# Substitutions in a minibinder against a 3-dehydroquinate synthase domain-containing protein

Target, from an unclassified Chloroflexota bacterium (possibly a single domain): MKQINTLPAIHFIPFSEINEQRPILLIFSTPAWNAVKDNLHLTIDVQPEPMQATTPHCDSLITPQPSFSEEVYAVGGGLVADAGKYMAFKLGLPLVVIPTAL

Starting binder, 70 residues: VERLENEFEIIVYLPASAIEEMEERLQEAEEWFERAKANAAGNPKDLRDLYNAYIEAAVRLAAFLAEEEQ

The two are predicted to dock like this:
Amino acid sequence: MKQINTLPAIHFIPFSEINEQRPILLIFSTPAWNAVKDNLHLTIDVQPEPMQATTPHCDSLITPQPSFSEEVYAVGGGLVADAGKYMAFKLGLPLVVIPTAL
Amino acid sequence: VERLENEFEIIVYLPASAIEEMEERLQEAEEWFERAKANAAGNPKDLRDLYNAYIEAAVRLAAFLAEEEQ
């Protein structure tokens, strides 16, 4: 119950302040990624594109587990964010969301 | 997708013009969550569902606002 009675810390940061030096698991939708990729310089370990945010599908995308990823980036709309939330939790990694509603 | 059972820090990158509105929306959602928590009378499933709904709503709204600012 203690884990549920407080909200997670959500930090909103300007997109222009992205300065990521750590290798990432990049979860994306193609339209969203195309909209932002030219403005980003990321070290990508694994770059899956989920088709759905179900447990079996997300597990298949992180099996085998990414070897170098230190953060999970979810670039996209709600489906991608849901998948990223699950995968970050499963891997024990921080979650970063770059929302684009496409 | 499994529900979060731990506190988690989530970073969301937005266009600078959307941040003030999203911080206001987040505050409103936090207030809503506290009232809904009181009404759920401590039912763990309902609280977990509310928590996940809050997170999904915040992220989806941020995505919507980011798109409209493009």
């Amino acid at each position: 119950m203690k884990q549920i009675n407080t909200l997670p810390a959500i930090h909103f940061i300007p997109f222009s302040e992205i300065n990521e030096q750590r290798p990432i698991l990049l979860i994306f939708s193609t339209p969203a990624w195309n909209a932002v990729k030219d403005n980003l310089h990321l070290t990508i370990d694994v770059q899956p594109e989920p088709m759905q945010a179900t447990t079996p599908h997300c597990d298949s995308l992180i099996t085998p587990q990414p070897s170098f990823s230190e953060e999970v980036y979810a670039v996209g709309g709600g489906l991608v964010a849901d998948a990223g939330k699950y995968m970050a939790f499963k891997l024990g990694l921080p979650l970063v969301v770059i929302p684009t509603a496409l | 997708v499994e529900r979060l059972e731990n506190e988690f820090e989530i970073i969301v990158y937005l266009p600078a013009s959307a941040i003030e509105e999203m911080e206001e929306r987040l505050q409103e959602a936090e207030e809503w969550f506290e009232r809904a928590k009181a009404n759920a009378a401590g039912n763990p499933k309902d609280l977990r569902d509310l928590y996940n709904a809050y997170i999904e709503a915040a992220v989806r709204l941020a995505a919507f606002l980011a798109e409209e600012e493009q």

The starting binder laid its strand between two target stretches, making backbone hydrogen bonds with A9 to F15 and with L95 and V97. Its first helix covered target I10 and F12, and its second reached target L7, P8 and A101. All structures and binding outcomes here were computed, not measured.

Each design was compared with the reference, the best binder so far. Substitution positions refer to the binder.

## V to I at position 1, L to M at position 14

Under these substitutions, predicted affinity held steady, and the starting binder remained the reference. Position 1 made no lasting contact either way. M14 lost leucine's contact with target P99 but kept target F12 and the backbone hydrogen bonds, which may have sufficed.

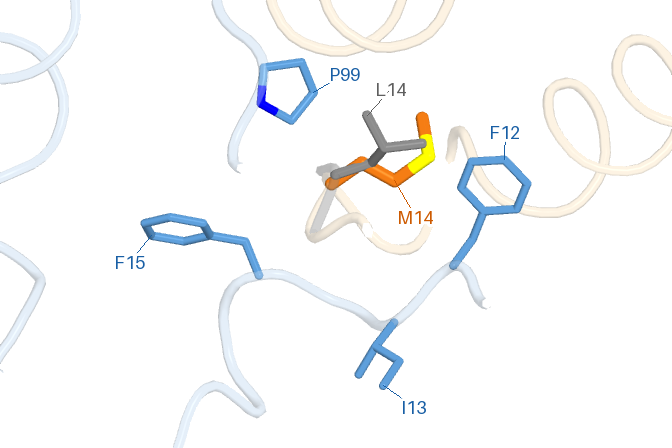
L to M at position 14 near target F12, I13, F15 and P99, with the old side chain gray, the new one orange and target residues blue. Only one of the repeated predictions is pictured each time, with dashes for its possible hydrogen bonds; the text follows the consensus of the predictions, so the two can differ.

## E to R at position 5, E to I at 7, A to L at 16, E to K at 67

This variant was predicted to bind less tightly than the reference and could not be placed reliably. Previously, E5 had grazed target Q3 and E67 had touched target A101, while E7 and A16 were free. Those sparse contacts did not explain the loss.

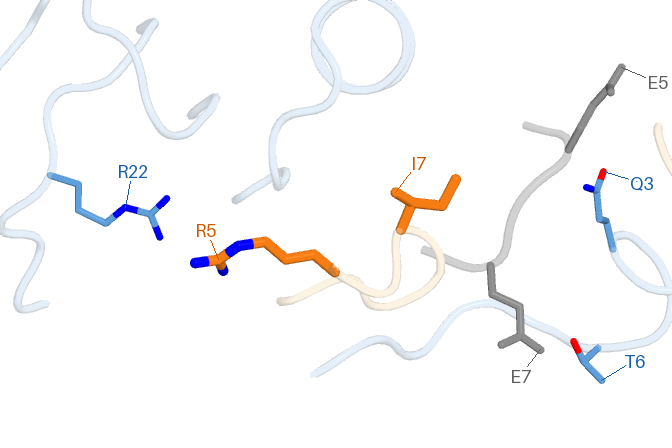
E to R at position 5 and E to I at 7, overlaid on the earlier pose near target Q3, T6 and R22.

## P to A at position 44, Y to F at 51

After these substitutions, the modelled grip was about as tight as the reference's. A44 exchanged contact with target M1 for a brush with target K2. F51 kept target L7 and P8 and added I4, suggesting that tyrosine's hydroxyl was dispensable.

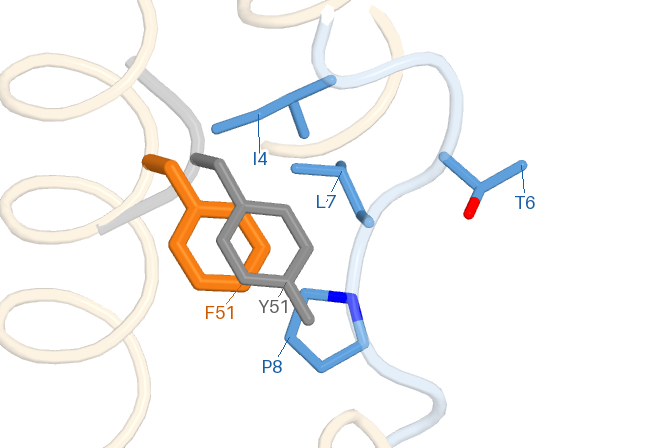
Y to F at position 51 near target I4, L7 and P8.

## E to D at position 2, E to D at 34, A to E at 62

Predicted binding was essentially unaffected. Positions 2 and 34 stayed unengaged. Where alanine had skimmed target P99, E62 met target G77 and hydrogen-bonded to the G78 backbone. The pose shifted, bringing binder L65 against target T100 and A101, without evident benefit.

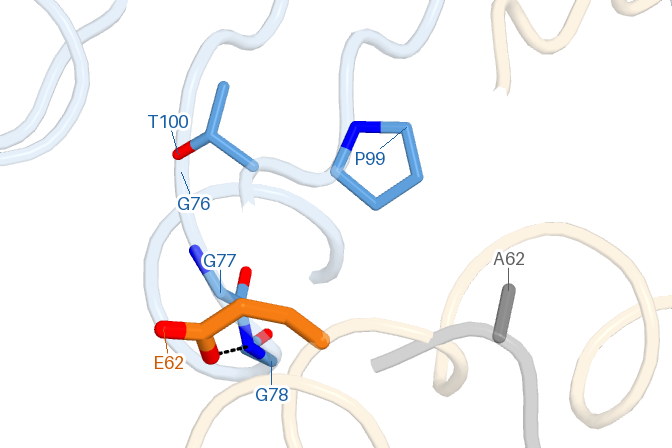
A to E at position 62 near target G77, G78 and P99, with the old binder overlaid on the new pose.

## L to P at position 26, Y to K at 51

Carrying these substitutions, the design was predicted to be a weaker binder, with no dependable pose. L26 had covered target I10 and F12, and Y51 target L7 and P8. Proline may have disrupted the first helix, or lysine may have suited its nonpolar neighbors poorly.

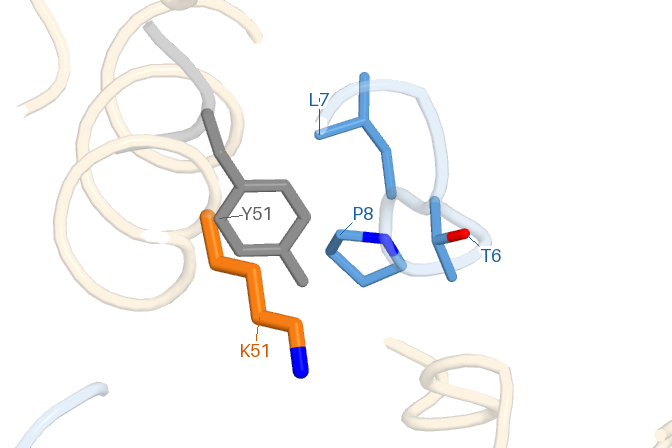
Y to K at position 51 near target T6, L7 and P8.

## I to T at position 11, L to K at 26

This change was neutral for predicted binding. T11 lost target V96 but retained I13 and the backbone pairing; threonine, like isoleucine, suits strands. K26 still lay against target F12 and hydrogen-bonded to the target's I10 backbone, so leucine appeared replaceable there.

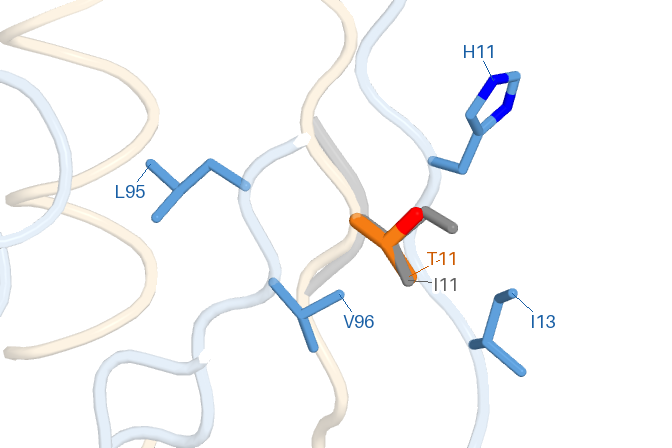
I to T at position 11 near target H11, I13, L95 and V96.

## A to M at position 16, A to L at 63, A to I at 66

Computed affinity stayed level, although each larger side chain reached further than alanine had. M16 met target P14, L63 settled against target G77 and P99, and I66 against target P99 and A101. Added contact alone did not guarantee a gain.

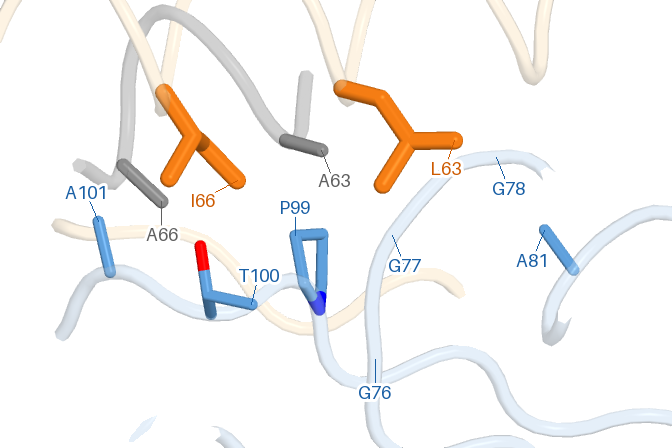
A to L at position 63 and A to I at 66 near target G77, P99 and A101.

## R to A at position 48, R to H at 60

This variant was expected to bind as well as the reference. R48 had been free, and A48 only brushed target I4. Position 60 traded a glancing contact with target D82 for one with G78. Neither arginine appeared important here.

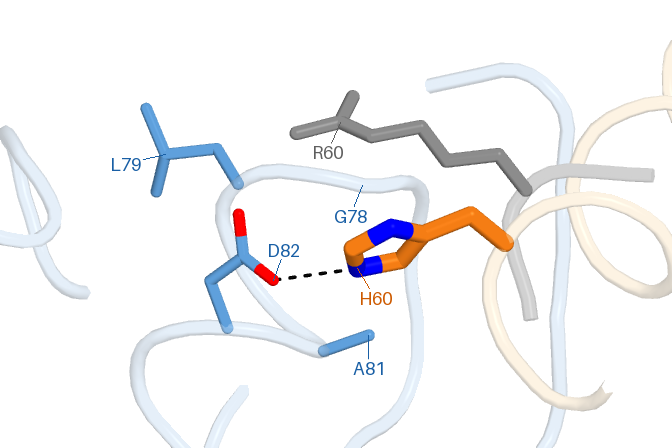
R to H at position 60 near target G78, A81 and D82.

## L to N at position 14, P to A at 15, E to F at 67

The binder was predicted to hold on more loosely, and its placement became uncertain. L14 had rested against target F12 and P99, a nonpolar setting that plausibly suited methionine but not asparagine. Removing P15, which lacked steady contacts, or replacing E67 beside target A101 could also have contributed.

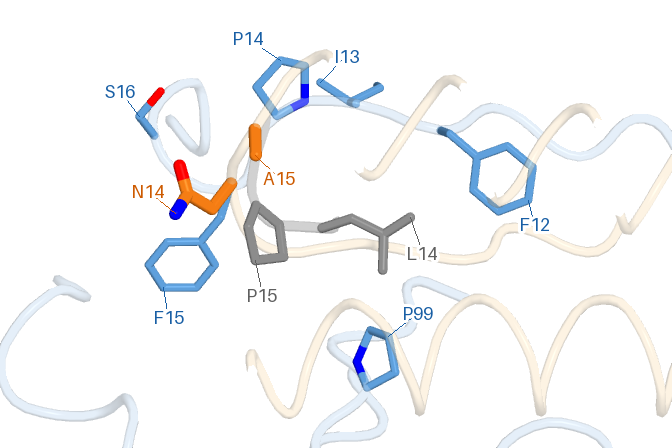
L to N at position 14 and P to A at 15, overlaid on the earlier pose near target F12, P14 and P99.

## E to L at position 2, F to Q at 33

Predicted binding was worse, and no reliable complex emerged. E2 had made no lasting contact, whereas F33 had covered target L7. Replacing that ring with a polar amide was the likelier cause, though it was not isolated.

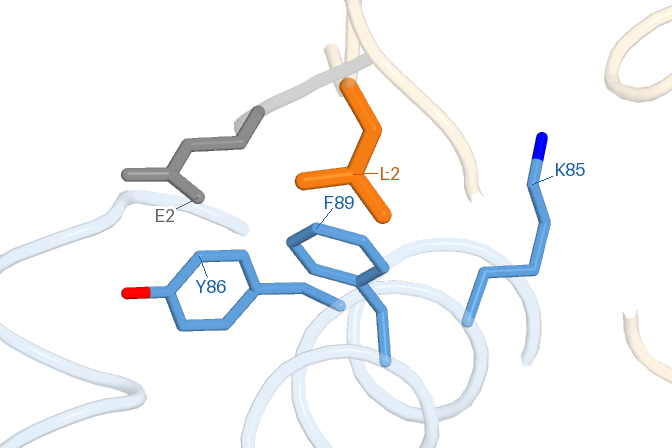
E to L at position 2 near target K85, Y86 and F89.

## E to P at position 7, I to T at 11, V to L at 12, R to H at 60

This design was predicted to be a stronger binder and became the reference. Unlike the unengaged glutamate, P7 nestled against target K85, A88 and L95. L12 kept target F12 and exchanged P99 for V97, T11 exchanged target V96 for H11, and H60 made no steady contact. Binder E9 gained hydrogen bonds to target H11 and L95. Since T11 and H60 had appeared in neutral designs, P7 and L12 were the likelier contributors.

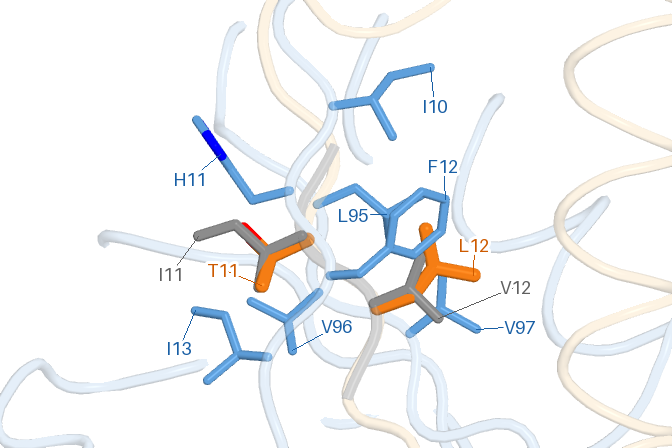
V to L at position 12 and I to T at 11 near target H11, F12, I13 and V97.

## Y to L at position 54, A to F at 66, E to D at 67

This change made little difference to predicted binding and was set aside. L54 lost tyrosine's contact with target I10. F66 reached target A101, and D67 hydrogen-bonded to target T100, where their predecessors had only skimmed the surface. Gains and losses may have cancelled.

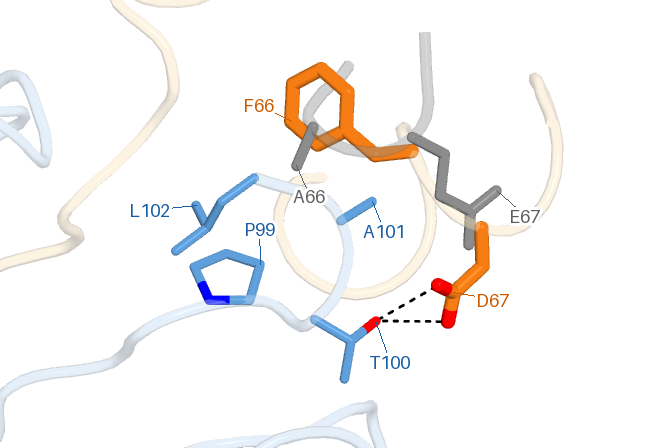
A to F at position 66 and E to D at 67 near target P99, T100 and A101.

## E to L at position 2, A to L at 58

Predicted affinity rose, giving a new reference. E2 had only grazed target Y86, but L2 lay against target A53, T54, T55, C58 and Y86, plausibly burying its nonpolar side chain. Binder L58 lost alanine's faint contact with target F12, though an internal effect remained possible. The result cast further suspicion on Q33 in the earlier design containing L2.

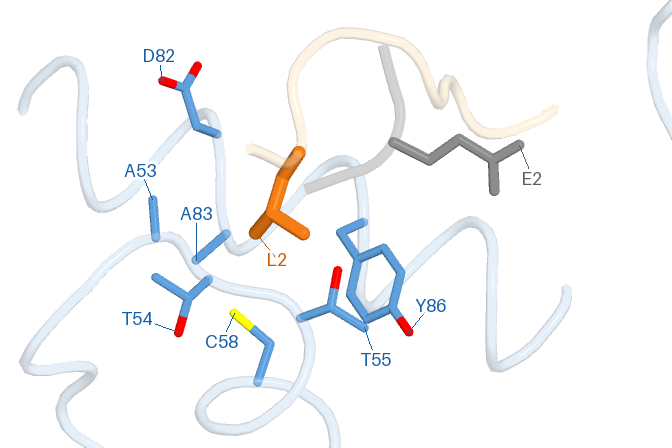
E to L at position 2 near target A53, T54, T55, C58 and Y86.

## V to N at position 1, A to I at 63

This variant was expected to bind more tightly and took over as reference. Position 1 remained marginal, near target T55. I63 fitted against target G77 and P99, where alanine had scarcely reached, and binder A66 also met that proline. L63 had made similar contacts in a neutral design, so side-chain shape or the accompanying substitutions may have mattered.

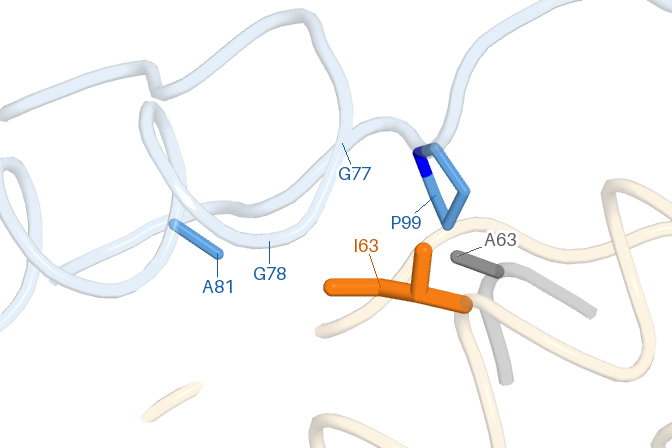
A to I at position 63 near target G77, G78 and P99.

## L to I at position 14, E to K at 23, L to I at 26, I to S at 55

The modelled hold was looser than the reference's. I14 preserved leucine's contacts, and K23 lost only a faint touch on target F12. However, target I10 lost its contacts with binder positions 10 and 26, and S55 merely brushed it where isoleucine had sat firmly. Uncovering this hydrophobic residue plausibly caused the decline.

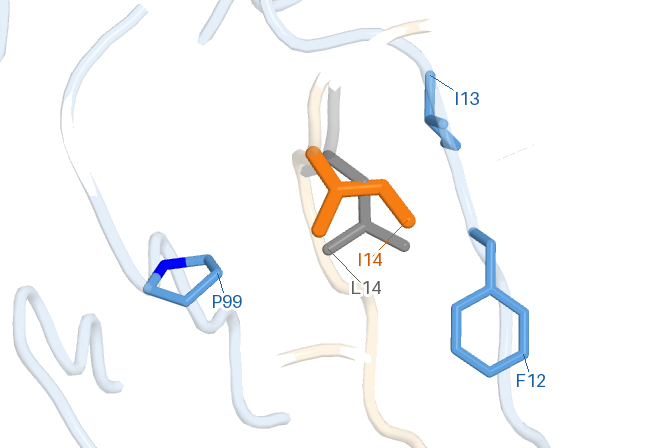
L to I at position 14 near target F12, I13 and P99.

## F to E at position 8, K to M at 37, N to E at 39

Predicted binding was better, and this design became the reference. E8 kept the backbone hydrogen bond to target A9 but gave up phenylalanine's contacts with target L93 and P94. Positions 37 and 39 stayed unengaged, while binder R48 gained a hydrogen bond to the target's T6 backbone. The contacts did not clearly explain the improvement.

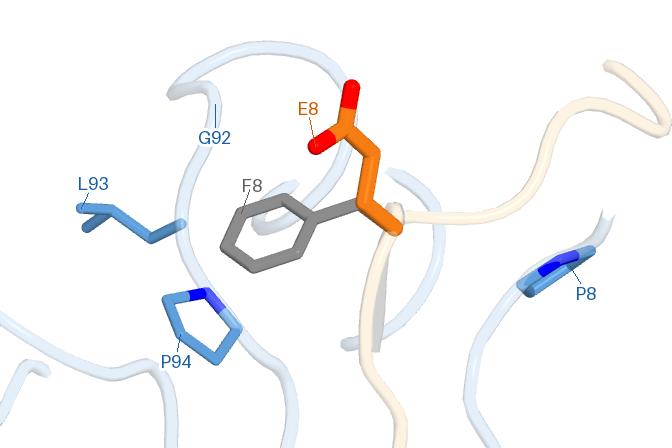
F to E at position 8 near target P8, L93 and P94.

## I to W at position 19, E to Y at 23

This design was predicted to be a far weaker binder. W19 kept target F12, I13 and P14 and added a hydrogen bond to the F12 backbone, but Y23 lost glutamate's contact with that residue. Elsewhere, binder Y13, L26 and F33 lost target I98, I10 and L7, respectively. The bulky rings may have pushed the first helix out of position.

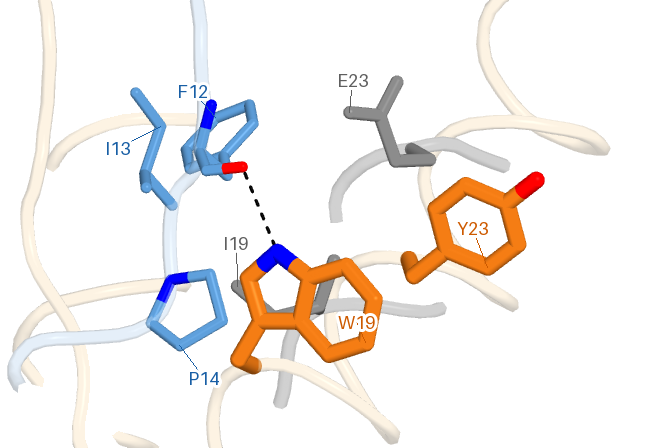
I to W at position 19 and E to Y at 23 near target F12, I13 and P14.

## L to V at position 2, I to T at 10, E to W at 56

This change helped predicted binding and was carried forward. E56 had sat near the like-charged target D82. W56 instead hydrogen-bonded to it and lay against target A81, K85 and L95, plausibly replacing repulsion with a good fit. T10 kept the strand pairing, while V2 kept target Y86 and reached F89 but lost leucine's other contacts. No substitution was tested alone.

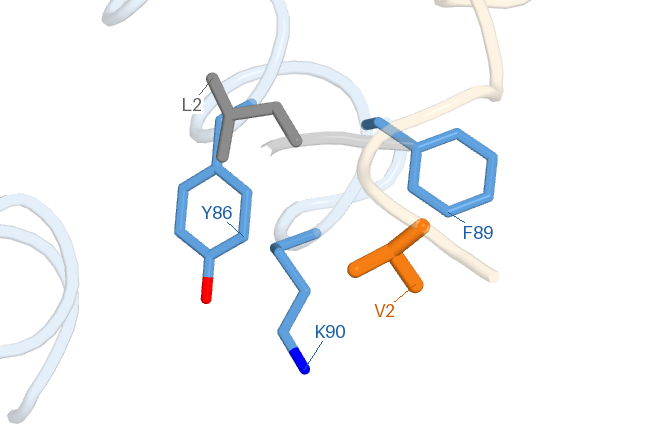
L to V at position 2 near target Y86, F89 and K90, with the old binder overlaid on the new pose.

## V to L at position 2, E to M at 23

Computed affinity was about unchanged, and the reference stood. L2 lost valine's contacts with target Y86 and F89, while M23 firmed up a faint contact with target F12. Either these effects offset each other or position 2 contributed little in this background.

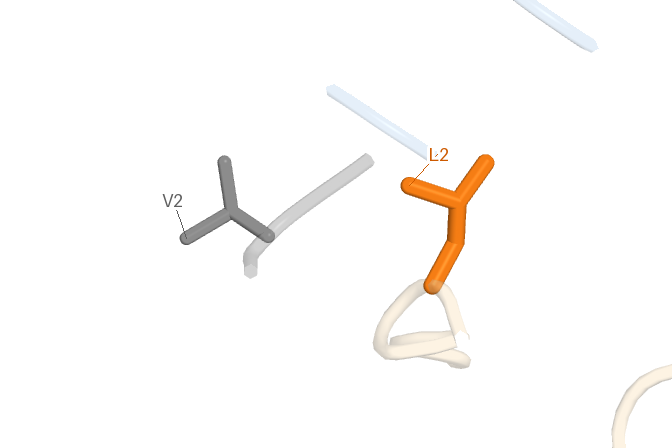
V to L at position 2, with the old binder overlaid on the new pose and no target residue close enough to draw.

## The best design

The design that introduced V2, T10 and W56 was best overall, with a confidently modelled interface and far better predicted binding than the start. It also carried N1, P7, E8, T11, L12, M37, E39, L58, H60 and I63.

Final sequence: NVRLENPEETTLYLPASAIEEMEERLQEAEEWFERAMAEAAGNPKDLRDLYNAYIWALVHLAIFLAEEEQ

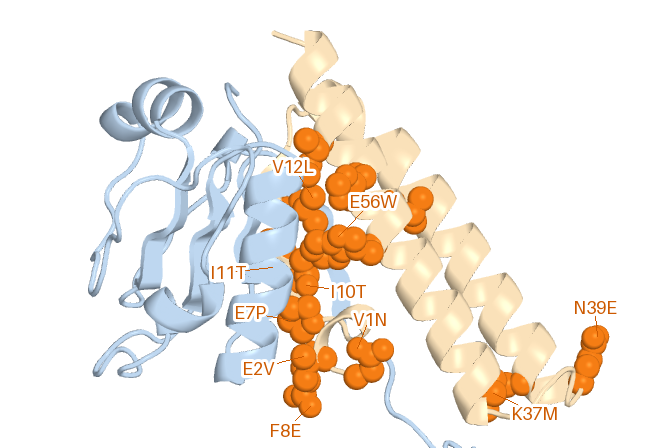
The final complex, with the target pale blue, the binder pale orange and side chains that differ from the start as orange spheres.

## What this target wants

The predictions favored a binder strand at positions 8 to 14 pairing with target A9 to F15, L95 and V97. Threonine sufficed at binder positions 10 and 11, while nonpolar or aromatic side chains at 12 to 14 covered target F12, I13 and their neighbors. Binder I19, M22, L26 and I55 extended that cover over target I10 and F12, and aromatic rings at 33 and 51 met target L7.

Improved designs added proline at 7 and tryptophan at 56 around target K85 and L95, and isoleucine at 63 against target G77 and P99. Because substitutions came in groups, these individual preferences remained inferences.

With the same caution, the predictions disfavored proline at helical position 26, large rings together at 19 and 23, an acid at 56 facing target D82, and polar replacements at 14, 33, 51 or 55.